Fitting a minibinder to a helical face of mixed polarity

Burying a greasy patch is harder when charges surround it, because a binder must cover the hydrocarbon without stranding charged groups away from water. That was the problem posed by this site on a putative membrane protein from Phyllobacterium, where helices presented aliphatic side chains and a tyrosine among several acidic residues. The structures and binding effects described here came from computation, not from measurement.

Target: MEKILLMIAIDYHEQARAEVARLVLSCTRLKAAGVDTELLDKRLETAREVERCIRDEMLRCPTEYIENAAAKVVHLRRTFTQDHATSEAGGR

Starting minibinder, 88 residues: LLLEPLNLSKSDLKKVFPSADPELLSRLESVKKKFKARAEAAEEDEEEAAAIVAAFLNTIKRMAFGNQTSIVAKRRKKKRKKKKKKKK

Predicted structure:
């Protein structure tokens, strides 16, 4: 049961990350086309906050089995690596 | 093991979706009951049962995501009103 709950929680967080990525691409495409993105920018900011809330909730959740704790760490570390790679590429 | 997600309790759903209020949890339970009935109708068709479980999981994740988005959107509207009041 605990492993399935963690699997669902990880997948739920990945859904939130995918929505942020989708909105970033949409905003980038519209800005390149000279279209006003004010409403989409607000949706993107909301999606980023939702992703942050889900991530923070996952960090607070206790993990009883060492194998499940490792899976949570791998997921969160992958998330941080992706964020740093995006920032590094952008700040080059 | 395949159908285990359809046996999740309200407590289990709250662990996965900690921001869910009682109304959302009740709605998720109602959705679970519908998908459980569909899975029972599939009997021993493992491919159909797996599709039903996947659809259930996608549905509750979308419901929880929409609920969280609404909470955050309301919070952001409140911040905008606060900023306008300060300008006065």
């Amino acid at each position: 049961m605990e492993k399935i709950l963690l699997m669902i929680a990880i997948d739920y967080h990945e859904q939130a990350r995918a929505e942020v990525a989708r909105l970033v691409l949409s905003c980038t495409r519209l800005k390149a086309a000279g279209v006003d993105t004010e409403l989409l920018d607000k949706r993107l900011e909301t999606a980023r906050e939702v992703e942050r809330c889900i991530r923070d909730e996952m960090l607070r959740c206790p993990t009883e089995y060492i194998e499940n704790a490792a899976a949570k760490v791998v997921h969160l570390r992958r998330t941080f690596t992706q964020d740093h790679a995006t920032s590094e590429a952008g700040g080059r | 093991l395949l159908l285990e997600p359809l046996n999740l309790s309200k407590s289990d759903l709250k662990k996965v979706f900690p921001s869910a209020d009682p109304e959302l949890l009740s709605r998720l339970e109602s959705v679970k009951k519908k998908f459980k009935a569909r899975a029972e109708a599939a009997e021993e068709d493992e491919e159909e049962a797996a599709a039903i479980v996947a659809a259930f999981l996608n549905t509750i994740k979308r419901m929880a995501f929409g609920n969280q988005t609404s909470i955050v959107a309301k919070r952001r509207k409140k911040k905008r009103k606060k900023k306008k009041k300060k300008k006065k």

Each variant was built on the best design so far, called the parent. Substitutions always refer to the binder, and target residues are marked as such.

The first variant combined F to Q at position 17, T to L at 69 and R to M at 76, and it underperformed badly in silico. No reliable binding pose emerged. In the parent, the loop residue F17 had rested against target Y12, and R76 against target E45 and T46, while T69 only grazed the surface. Losing the aromatic pairing was one plausible cause.

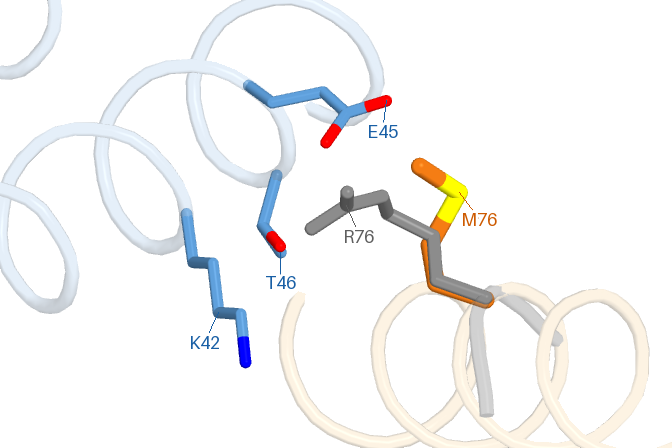
R to M at 76 near target K42, E45 and T46, with old side chains gray, new ones orange and target residues blue. Dashes in these pictures mark polar contacts in a single prediction; the text follows the consensus of the predictions, so the two can differ.

D to H at position 12, with F to W at 17, was predicted to be strongly deleterious. The complex could not be placed with confidence. D12 had touched target L5. Tryptophan kept position 17 aromatic, but its larger ring may have fitted poorly beside target Y12.

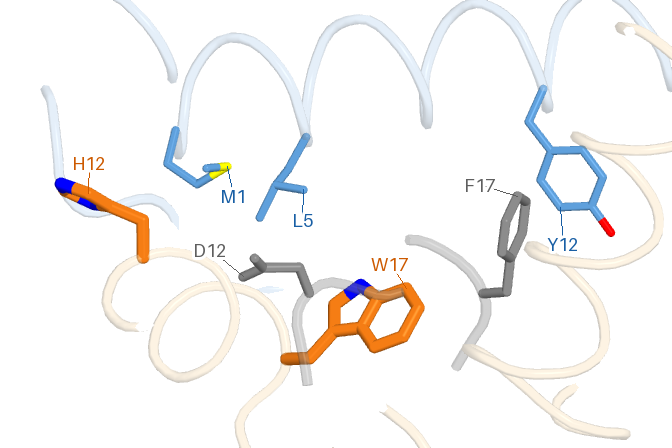
The substitutions at 12 and 17, overlaid on the parent's pose, with target M1, L5 and Y12.

K to I at position 15, L to V at 57 and A to K at 64 came out far behind in the prediction. The parent residues had contacted target L5, I8 and Y12, respectively, with A64 also making a backbone hydrogen bond to that tyrosine. With no dependable model, crowding by the long lysine was only a guess.

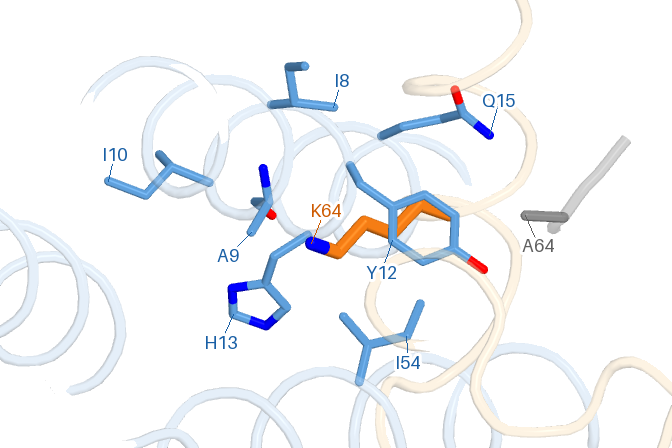
A to K at 64, overlaid on the parent's pose, near target I8, Y12 and Q15.

F to Y at position 65, together with T to A at 69, outperformed the parent in silico. On the binder's fourth helix, Y65 kept the backbone hydrogen bond to target Y12 and the packing against target Y12, A16, E19 and V50, and it also reached target I54. A69, like the threonine, only skimmed target T46 and V50, and binder L8 lost its packing against target L5. The extended aromatic contact offered a possible explanation, though neither substitution was tested alone. This variant became the parent.

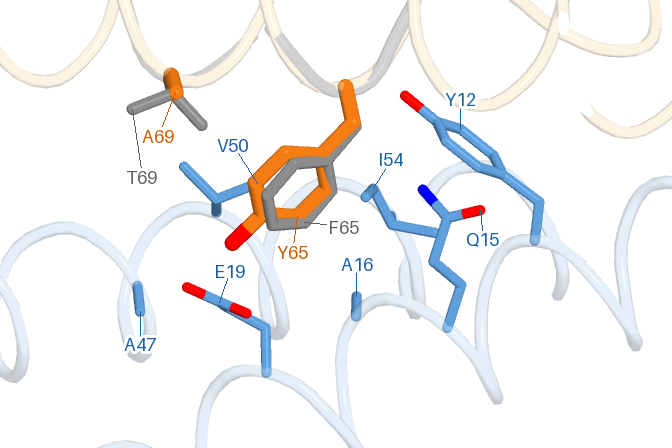
The substitutions at 65 and 69 among target Y12, A16, E19, V50 and I54.

K to R at position 15, F to W at 17 and P to R at 18 were expected to reduce affinity sharply. No convincing pose remained. P18 had lain against target E57, and although arginine could in principle pair with that acid, replacing proline may have loosened the loop that carried position 17.

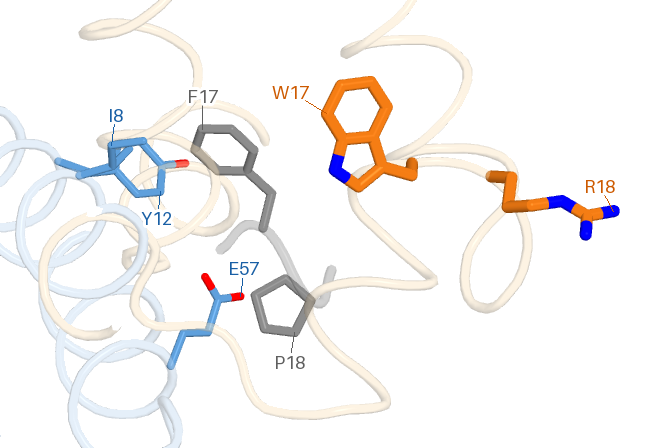
The substitutions at 17 and 18, overlaid on the parent's pose, with target I8, Y12 and E57.

D to F at position 12, E to D at 40 and R to L at 76 came out ahead in the prediction. On the second helix, F12 added target I4 to the aspartate's contacts with target M1 and L5, putting a nonpolar ring on a nonpolar patch. L76 lay against target E45 and T46, where this parent's arginine had packed only against the glutamate. Position 40 made no lasting contact.

Elsewhere, binder Q68 traded target V50 for I54 and gained hydrogen bonds to target Y12 and E57. Binder K15 let go of target L5, and binder S19 lost its hydrogen bond to target E57. The gain could not be assigned to one substitution, and all three were carried forward into the new parent.

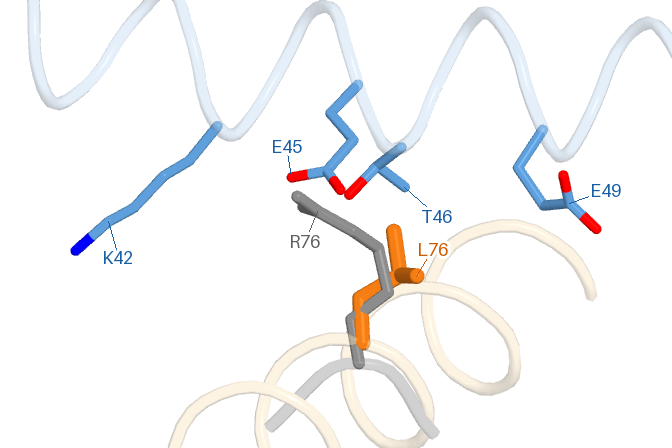
R to L at 76 beside target K42, E45, T46 and E49.

E to K at position 4, L to R at 8 and F to I at 17 underperformed by a wide margin in silico. The binding pose became uncertain. E4 had packed against target I4, and L8 had brushed target M1 and I8. The variant added positive charge near that greasy patch and removed the ring beside target Y12, either of which might have hurt.

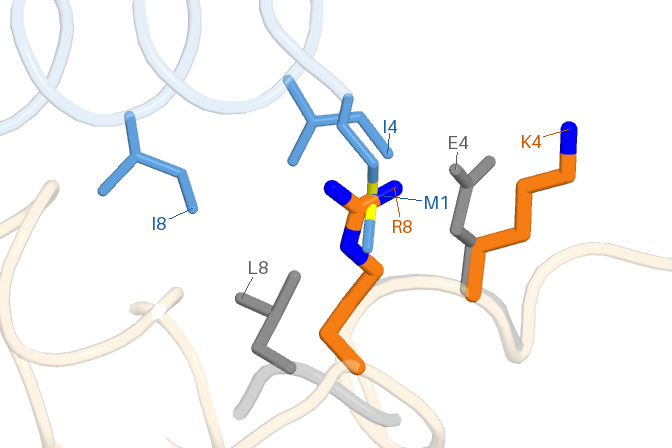
The substitutions at 4 and 8, overlaid on the parent's pose, with target M1, I4 and I8.

Y to F at position 65, V to R at 72 and A to S at 73 were predicted to be highly deleterious. No trustworthy complex formed. Phenylalanine at 65 had supported a pose in the starting design, and A73 only grazed target T46. Suspicion therefore fell on position 72, where a long, charged arginine replaced a compact valine nestled against target T46, E49 and V50.

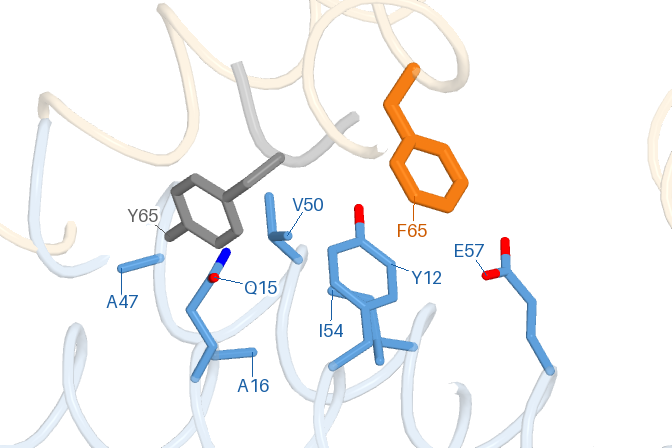
Y to F at 65, overlaid on the parent's pose, near target Y12, A16, V50 and I54.

With V to Y at position 16 and A to T at 64, the design fell far behind in the prediction. V16 had sat against target L5 and I8, and A64 against target Y12. Both replacements were bulkier, suggesting limited room, although there was no reliable pose to confirm a clash.

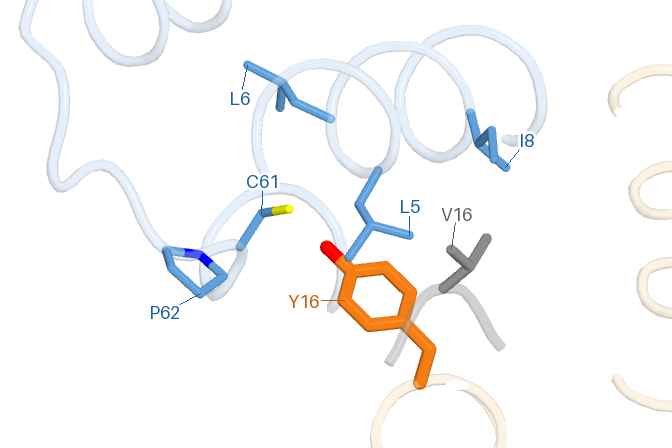
V to Y at 16 with target L5, L6, I8, C61 and P62.

A to Q at position 49, K to F at 78 and K to N at 88 were predicted to be neutral. None of these positions contacted the target consistently before or after, which probably explained the tolerance. The parent was retained.

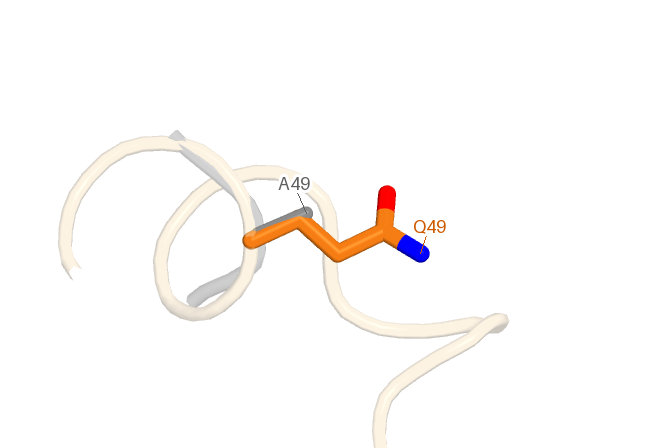
A to Q at 49, with no target residue close enough to be drawn.

E to L at position 4 and R to P at 80 were expected to reduce affinity. L4 packed against target I4 just as the glutamate had. P80, however, lost the arginine's packing against target K42 and its salt bridge to target E45. That loss, perhaps compounded by proline's tendency to break helices, seemed the likelier cause.

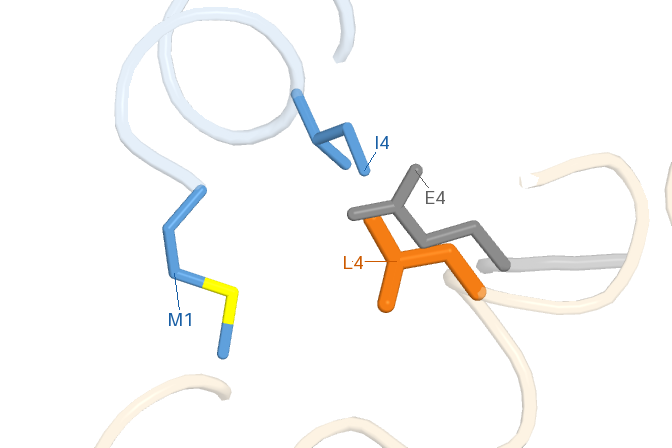
E to L at 4 beside target M1 and I4.

L to M at position 8, F to D at 12 and K to G at 77 left the design about level in silico. D12 kept only target L5, but M8 now packed against target L5 and I8, and binder K15 returned to target L5. Position 77 stayed clear of the interface. Neighbors may have compensated for the missing ring, so F12 appeared dispensable in this setting. The parent stayed in place.

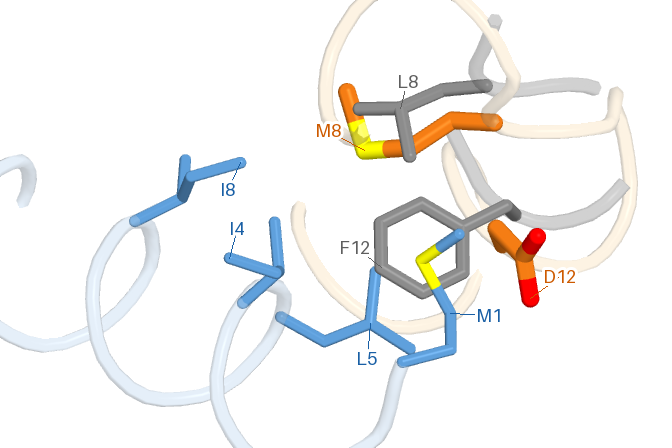
The substitutions at 8 and 12 against target M1, I4, L5 and I8.

L to K at position 57, R to D at 75 and L to Q at 76 came out well behind in the prediction, with no credible pose. The new lysine put a charge where leucine had covered target I8, while the aspartate replaced the salt-bridge partner of target E49 with a like charge. Glutamine also made the contact with target E45 and T46 more polar. Any of these could have contributed.

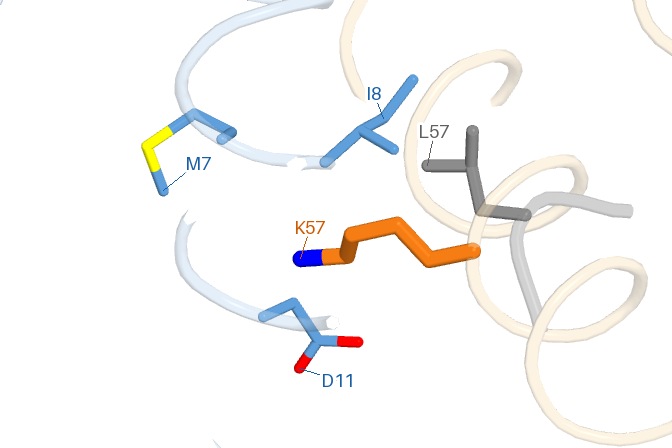
L to K at 57 near target M7, I8 and D11.

L to I at position 8, with R to L at 62, was expected to lower affinity greatly. The model no longer settled on a pose. Yet L8 had only skimmed target M1 and I8, and R62 target Q15, so the contacts did not explain this result.

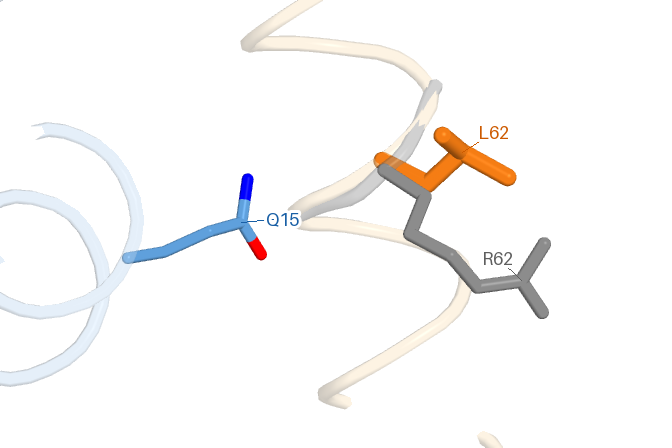
R to L at 62, overlaid on the parent's pose, beside target Q15.

R to Y at position 62, Q to L at 68 and A to N at 69 underperformed severely in silico. No pose was well supported. Leucine could not reproduce the hydrogen bonds from Q68 to target Y12 and E57, a plausible cost, though the other two positions, which had only brushed the target, could not be cleared.

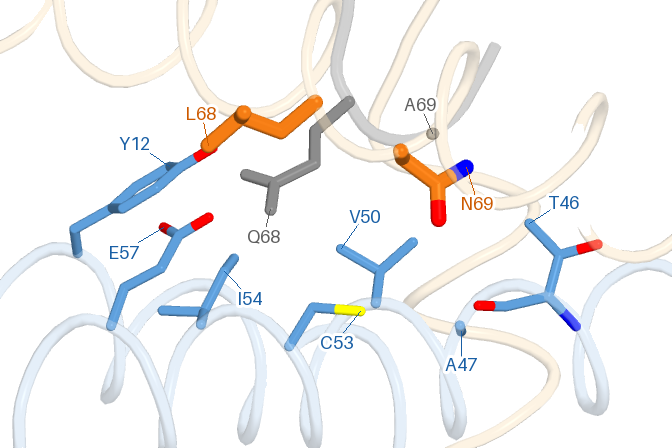
The substitutions at 68 and 69, overlaid on the parent's pose, near target Y12, V50, I54 and E57.

F to M at position 17, Y to L at 65 and Q to H at 68 were predicted to be very deleterious. All three parent residues had contacted target Y12. Removing two aromatic rings and reshaping a hydrogen-bonding partner probably disrupted that cluster, but the pose was too uncertain to show how.

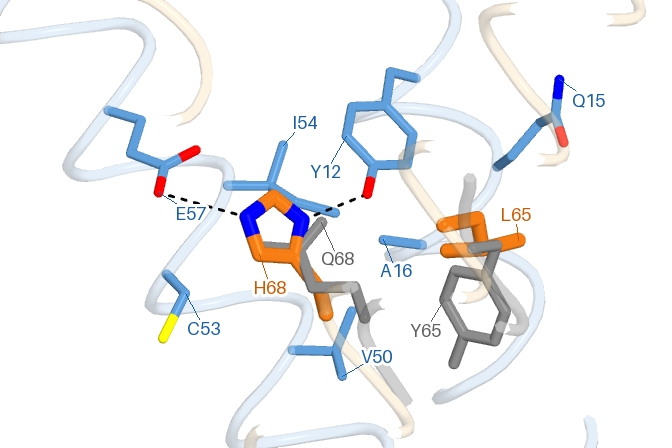
The substitutions at 65 and 68 among target Y12, A16, V50, I54 and E57.

L to I at position 57, R to K at 75 and L to F at 76 came out behind in the prediction. I57 lost target I8 and merely grazed target D11. K75 kept the positive charge but not the salt bridge to target E49, suggesting that arginine's reach mattered. F76 added packing against target E49, while binder R80 ended up near the like charge of target K42.

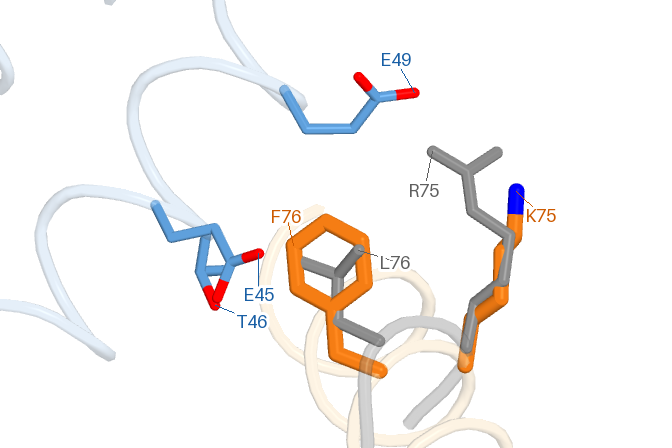
The substitutions at 75 and 76 beside target E45, T46 and E49.

The best design overall carried F12, D40, Y65, A69 and L76. It outperformed the starting design in silico, and its interface was predicted with confidence.

Final design: LLLEPLNLSKSFLKKVFPSADPELLSRLESVKKKFKARADAAEEDEEEAAAIVAAFLNTIKRMAYGNQASIVAKRLKKKRKKKKKKKK

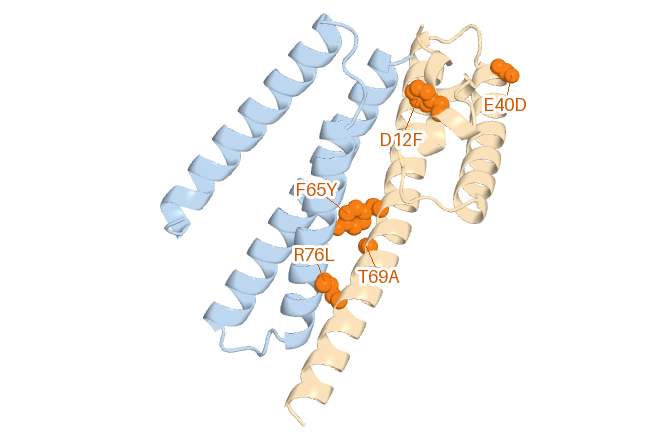
The final complex, with the target pale blue, the binder pale orange and side chains that differ from the start as orange spheres.

The predictions favored a binder that surrounded target Y12, with phenylalanine at 17, a small residue at 64, tyrosine at 65 and hydrogen-bonding glutamine at 68. They favored nonpolar cover for target M1, I4, L5 and I8, supplied by V16, L57 and either F12 or, apparently, M8. Compact V72 and L76 suited the stretch around target T46, while binder K61, R75 and R80 formed salt bridges with target D11, E49 and E45, respectively.

The changes to avoid, by the same predictions, were replacing F17, adding bulk at 16 or 64, putting charge at 57 or 72, and giving up the arginines at 75 and 80. Because substitutions always came in groups, these preferences remained inferences about individual positions.